The site on this target, a DUF4174 domain-containing protein from Winogradskyella, posed a problem of mixed chemistry. Its helices carried acidic and basic side chains close together, while the neighboring strands offered aromatic and aliphatic surface edged by lysine-rich loops. A binder had to cover the nonpolar patches while accommodating charges of both signs.

Target sequence: MKYVVLTLLFSSCLFAQDTNAHLWKERVIIISGNEAARDTIDAQFHRFESQLKELRDRKLVIYRCINKFCVYYDSKSKPKMFNREETSENFSISLFGLDGGKKFSSTEVIESNVIFNLVDSMPMRRQELRNKQN

Starting nanobody: QVQLVESGGGLVQPGGSLRLSCAASGFIFSILMMGWYRQAPGKQRELVARFANDDLTEYADSVKGRFTISGDNAKNTVYLQMNSLKPEDTAVYYCNALAVLSRRPFGAKYYWGQGTQVTVSS

The two are predicted to dock like this:
């Protein structure tokens, strides 16, 4: 789908533009840090690698960022490179809801179930599950 | 399996130049980014430069203005032009890549080369 790809690529910088592209479509996990956090970012990302079904089911996408370099994962296609403005933080993981609001953040590595359980408590998630039954 | 092969290291006088090359080979679906790290004896490995594309690069402060990273996406190759070399640049230089081997999601892994020695000495 040429236009879908162009829409995603049209947001050429900054996470604010990227998260706007996800509004009411996907929930967004951002795993980020500086060079000192490289292994921690990798460890956090690895906690999601075997969880493709769980991620897809909850409409979760992941940005994995080191400094200004971000890799985007939607669990369906090959990863894509994006850039961002750096933050000053060493390591963090954040969750943004369908409305674009930050719902969770941590400066320590977490188990993937922390994210999944939080998403499962959201009203829009419960509506999604009801819609699948109908 | 992916192999990263560095070349271009050697012995050079202070103020001299070297050009490092790194070529990735093997079954590679795509390379997301490549870079150069270095490790001097008794020190931790440090980032020198990172390249994703012509508009997305990064340098350690200690090499800005002296080193230039560039890439050739068609050849899965990254280069490091090192000018105005100093004794403090003496280290083993390692190529690094974040690469995807297949269409499987989350297939992206870091790969490392064997390293190439750069020695800056009069």
């Amino acid at each position: 789908m040429k236009y879908v790809v162009l829409t995603l690529l049209f947001s050429s910088c900054l996470f604010a533009q990227d998260t706007n592209a996800h509004l009411w479509k996907e929930r967004v996990i951002i795993i980020s840090g500086n060079e000192a956090a490289r292994d921690t970012i990798d460890a956090q990302f690895h906690r999601f690698e075997s969880q493709l079904k769980e991620l897809r089911d909850r409409k979760l996408v992941i940005y994995r960022c080191i400094n200004k370099f971000c890799v985007y994962y939607d669990s369906k296609s090959k990863p894509k490179m994006f850039n961002r403005e750096e933050t000053s933080e060493n390591f963090s993981i954040s969750l943004f809801g369908l409305d674009g609001g930050k719902k969770f953040s941590s400066t320590e590595v977490i188990e993937s179930n922390v994210i999944f359980n939080l998403v499962d408590s959201m009203p829009m998630r419960r509506q999604e599950l009801r819609n699948k039954q109908n | 399996q992916v192999q990263l092969v560095e070349s271009g290291g050697g012995l050079v006088q202070p103020g001299g130049s070297l050009r490092l090359s790194c070529a990735a080979s093997g079954f590679i679906f795509s390379i997301l980014m490549m870079g150069w790290y270095r490790q001097a004896p008794g020190k931790q490995r440090e980032l020198v430069a990172r390249f994703a594309n012509d508009d997305l690069t990064e340098y350690a402060d200690s090499v800005k203005g002296r080193f230039t990273i560039s890439g050739d996406n068609a050849k899965n190759t990254v280069y490091l032009q090192m000018n105005s070399l100093k004794p403090e640049d003496t280290a083993v230089y390692y190529c690094n890549a974040l690469a995807v081997l297949s269409r499987r999601p989350f297939g992206a892994k870091y790969y490392w080369g064997q390293g190439t020695q750069v020695t800056v000495s009069s």

Residues are numbered sequentially along each chain, not by an antibody scheme. All structures were models, and every gain, loss or tie in binding was computed rather than measured.

The starting nanobody laid CDR1 and CDR2 across the target's F69, V71 and M81, while CDR3 and part of the framework met the helices.

## Variant 1: Y110R

Y110R, in CDR3, increased predicted affinity. The tyrosine had packed against the target's R38 and D42. Arginine kept the R38 packing and formed a salt bridge with D42, which apparently outweighed both its proximity to the target's positive R38 and R64 and a lost contact between binder F106 and target E49. This became the baseline.

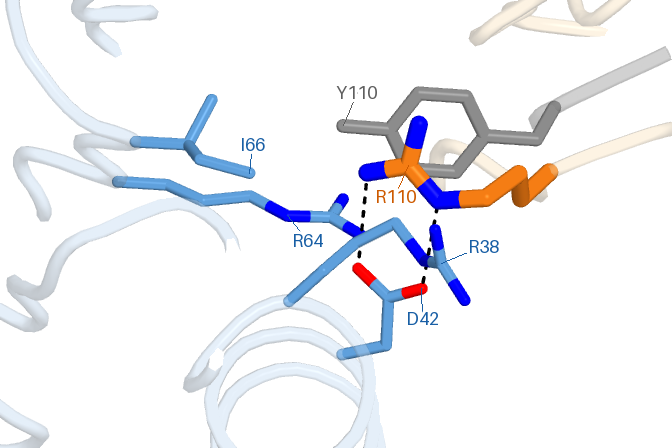
Y110R beside target R38, D42, R64 and I66, with the old side chain gray, the new one orange and target residues blue. Here and below, any dashes link polar atoms that lie close in one sampled model; the discussion ignores those that don't recur across predictions.

## Variant 2: F106Y and G107N

Together, the CDR3 mutations F106Y and G107N ranked far worse. In the baseline model, F106 lay along the target's S75–P79 loop and G107 grazed F45 and E49. The variant could not be placed reliably. Added polarity or the loss of glycine's flexibility may have been responsible, but the two mutations could not be separated.

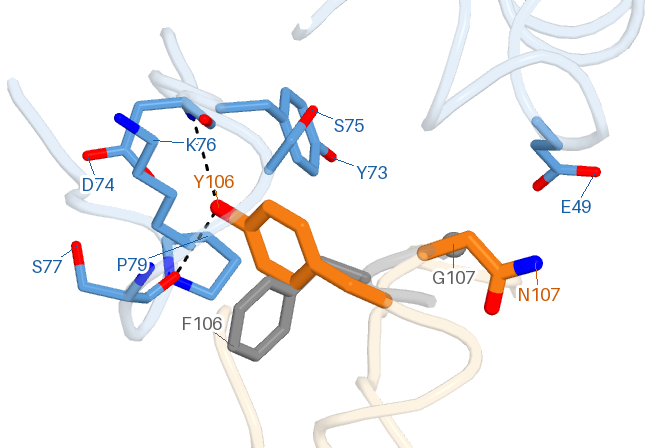
F106Y and G107N with target E49, Y73, the D74–S77 stretch and P79.

## Variant 3: L32F and R110K

Pairing L32F in CDR1 with R110K in CDR3 had a strongly negative predicted effect. L32 had rested on the target's V71, and R110 had bridged to D42. No dependable binding mode emerged. Phenylalanine might have crowded the strand, or lysine might have paired less well than arginine despite its equal charge.

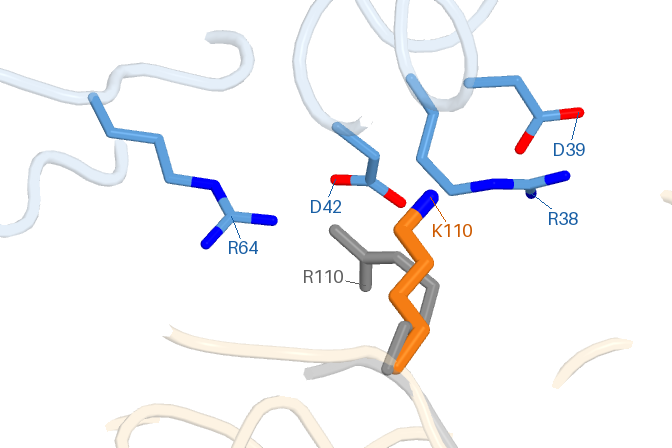
R110K laid onto the baseline pose, near target R38, D39, D42 and R64.

## Variant 4: L32S and E58Y

L32S in CDR1, combined with E58Y in CDR2, underperformed badly in silico. Serine removed the nonpolar bulk that had covered the target's V71, and tyrosine replaced a glutamate that had hydrogen-bonded to N67 and packed on F69. The pose became uncertain, and either change could have been the cause.

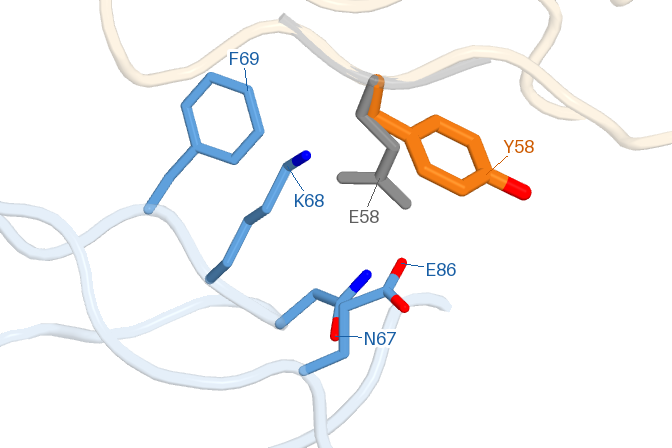
E58Y superimposed on the baseline pose, with target N67, K68, F69 and E86.

## Variant 5: R50T

With R50T in CDR2, predicted affinity decreased sharply. Arginine had done two jobs, forming a salt bridge with the target's E35 and packing against I66 and F69. Threonine retained only the F69 contact, and the binder's nearby L56 and E58 shifted their contacts. The position seemed to need both length and positive charge.

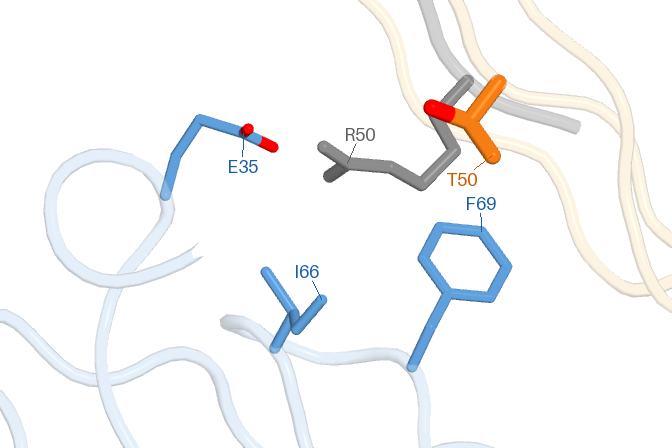
R50T with target E35, I66 and F69.

## Variant 6: L98V

The CDR3 mutation L98V was inferior by the score. Leucine had packed against the target's R64, which the shorter valine hardly reached. An arginine's aliphatic stem is useful packing surface, and losing it plausibly explained the decline.

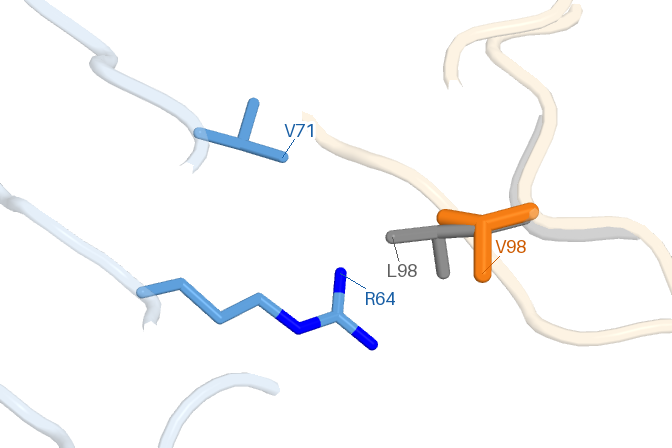
L98V beside target R64 and V71.

## Variant 7: F106L

F106L, in CDR3, outperformed the baseline in silico. Where phenylalanine had lain along the target's S75–P79 loop, leucine settled against F45, E49, L52 and Y73. A smaller, flexible side chain may have suited this largely hydrophobic patch, although phenylalanine had reached it too in the starting model. The mutation was carried forward.

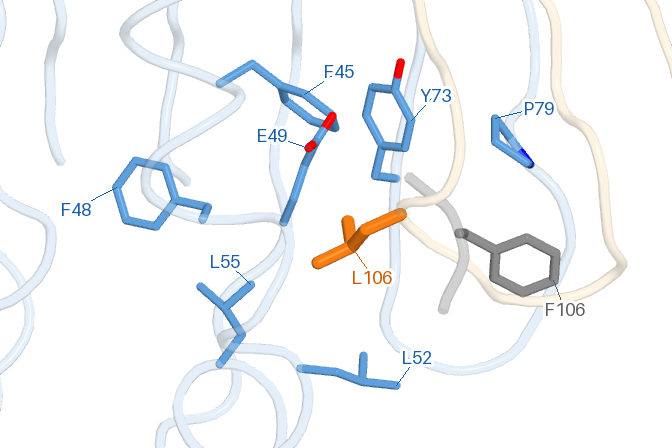
F106L among target F45, F48, E49, L52, L55, Y73 and P79.

## Variant 8: L98M

L98M ranked worse than the baseline. Methionine still packed on the target's R64, and the binder's P105 and L106 gained contacts with K76 and L55, respectively, so the contacts did not explain the loss. Taken with valine, the result suggested a preference for leucine's particular shape.

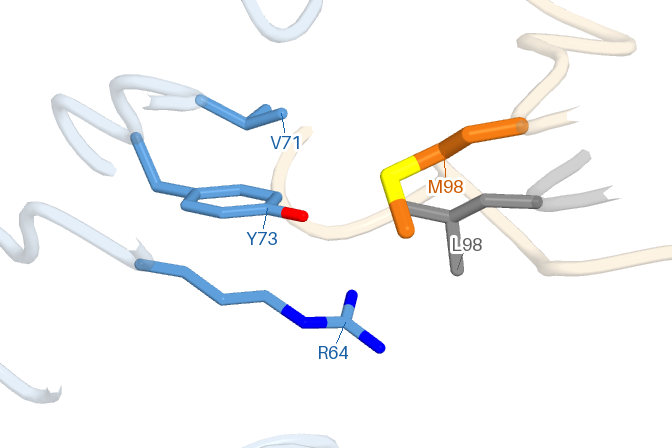
L98M with target R64, V71 and Y73.

## Variant 9: S102R and K109Y

The predicted effect of S102R with K109Y, both in CDR3, was positive. Position 102 had no persistent target contact before or after. At 109, tyrosine gave up lysine's salt bridge to the target's E49 but hydrogen-bonded to it and packed on both H46 and E49. Nearby, binder L106 moved from F45 toward S75–S77, and P105 lost contact with L52 and S75. Tyrosine looked the likelier contributor, though it was not tested alone. Both mutations entered the baseline.

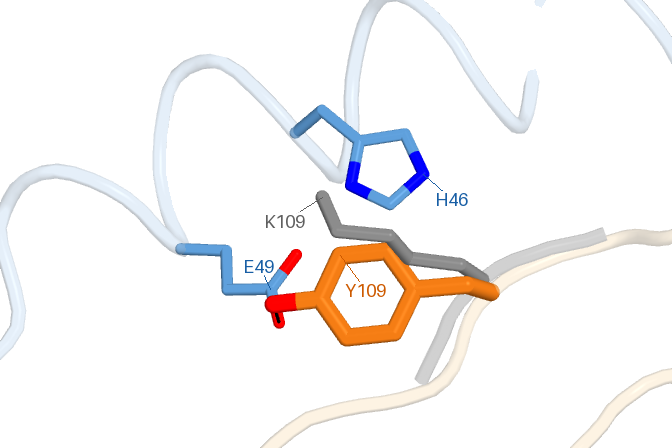
K109Y against target H46 and E49.

## Variant 10: E58K

E58K, a charge reversal in CDR2, was greatly inferior by the score. Glutamate had hydrogen-bonded to the target's N67 and packed on N67 and F69; with lysine, the complex had no trustworthy pose. Lysine cannot accept a hydrogen bond through its side chain and may also have been repelled by the target's K68.

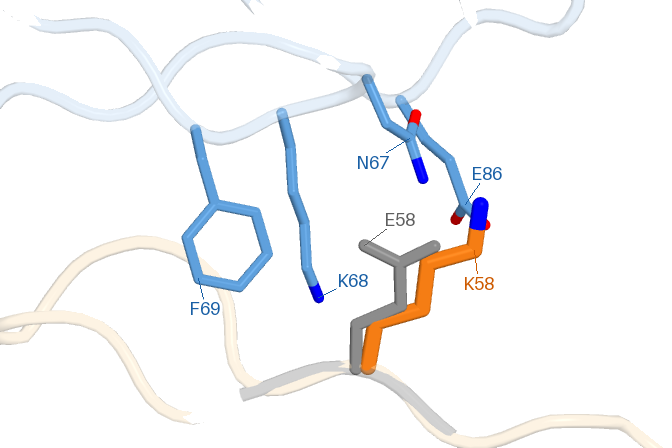
E58K overlaid on the baseline pose, near target N67, K68, F69 and E86.

## Variant 11: E58F

Predicted affinity fell steeply with E58F. A ring might have stacked on the target's F69, but it could not supply the hydrogen bond to N67, and the binder's placement was again unresolved. Since tyrosine, lysine and phenylalanine all accompanied large losses, glutamate's carboxylate probably mattered here.

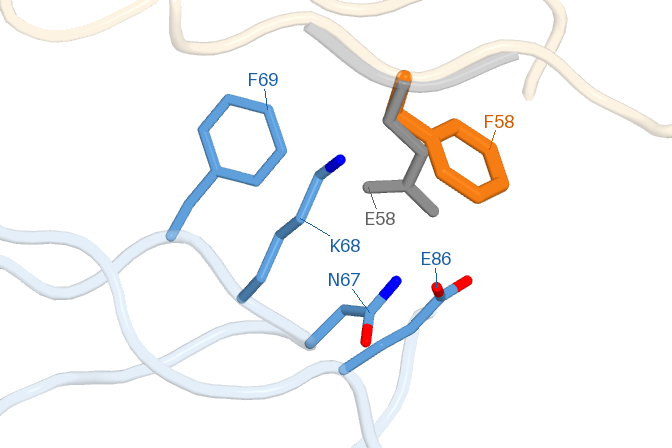
E58F placed on the baseline pose, with target N67, K68, F69 and E86.

## Variant 12: P105G

P105G, in CDR3, ranked much worse. Proline had only brushed the target's S77–P79, yet with glycine the pose shifted and this position ended up grazing target E111. Binder L32, M33 and L56 lost their contacts with P79, F69 and K68, respectively. Proline's value probably lay in restraining the loop.

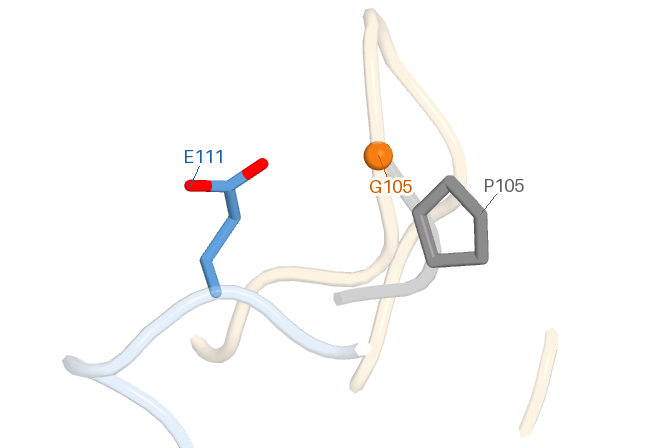
P105G near target E111, with the old binder laid onto the new pose.

## Variant 13: Y109D

Y109D underperformed by a wide margin in silico. Aspartate kept none of tyrosine's contacts with the target's H46 and E49, as might be expected of a short acid facing a glutamate. Binder R104 picked up a salt bridge to E49, but this did not compensate, and binder Y37 also lost its hydrogen bond to R38.

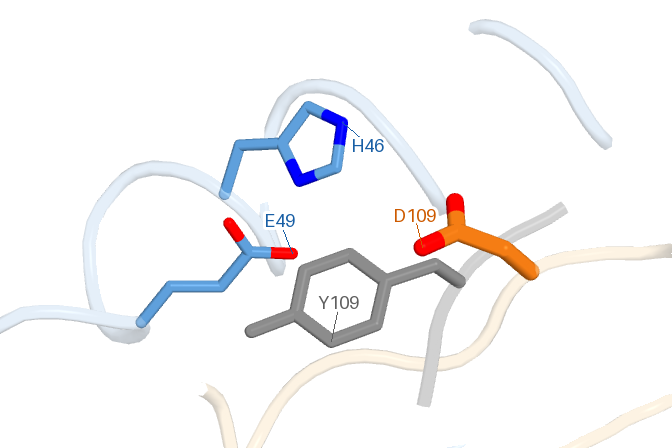
Y109D with target H46 and E49.

## Variant 14: S30D and G107P

S30D in CDR1 and G107P in CDR3 together had a large negative predicted effect. Both positions had made only glancing contact before. Aspartate now formed a salt bridge with the target's K78, and proline packed on F45, E49 and L52. However, binder F29 lost K78, L56 lost K68, and E58 lost its packing on N67. The local gains may have disturbed the wider fit, though neither mutation could be singled out.

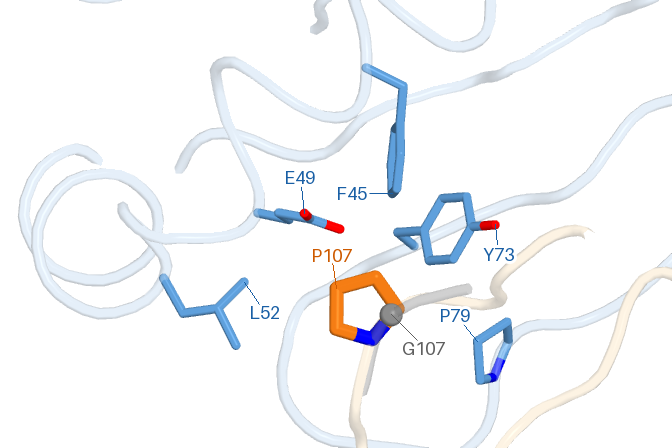
G107P among target F45, E49, L52, Y73 and P79.

## Variant 15: G107E

On its own, G107E lowered predicted affinity greatly. Glycine had sat lightly against the target's F45, E49, Y73 and P79, and glutamate left no credible pose. An acid near E49 was probably unfavorable, but the losses in the asparagine and proline variants hinted at a broader need for glycine's small size or backbone freedom.

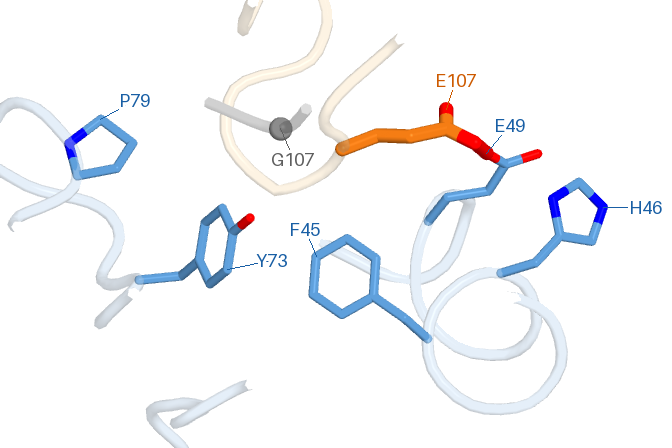
G107E with target F45, H46, E49, Y73 and P79.

## The resulting design

The best design was variant 9, carrying S102R, F106L, K109Y and Y110R. It ranked far better than the starting nanobody, and its interface was predicted with confidence.

Final sequence: QVQLVESGGGLVQPGGSLRLSCAASGFIFSILMMGWYRQAPGKQRELVARFANDDLTEYADSVKGRFTISGDNAKNTVYLQMNSLKPEDTAVYYCNALAVLRRRPLGAYRYWGQGTQVTVSS

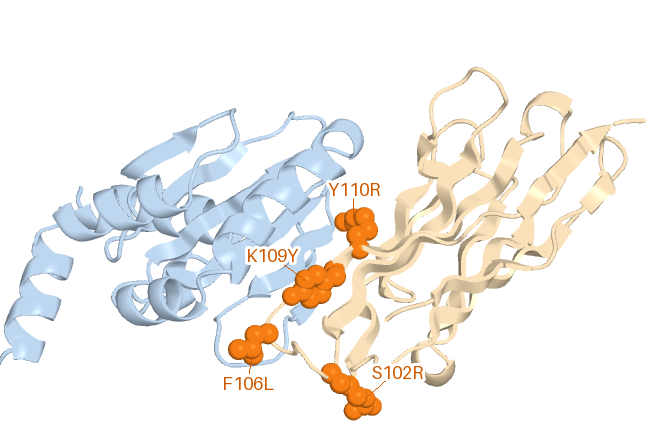
The final complex, with the target pale blue, the binder pale orange and side chains that differ from the start as orange spheres.

## What the target wanted

Along the target's helices, the predictions favored binder arginines at 50 and 110, paired with E35 and D42, and a tyrosine at 109 against H46 and E49. They also favored glutamate at 58 for the target's N67, leucine at 98 against R64, and leucine at 106 near L52 and the S75–S77 loop. Binder L32, M33 and L56 covered the strand surface, while Y37 and the A108 backbone supplied hydrogen bonds, although none of these was tested alone.

The models argued for keeping the binder's P105 and G107, probably for loop shape, and against acids at 107 or 109 near the target's E49. They likewise disfavored shortening R50 or putting a basic or aromatic residue at 58. New contacts were not enough when established ones were lost elsewhere.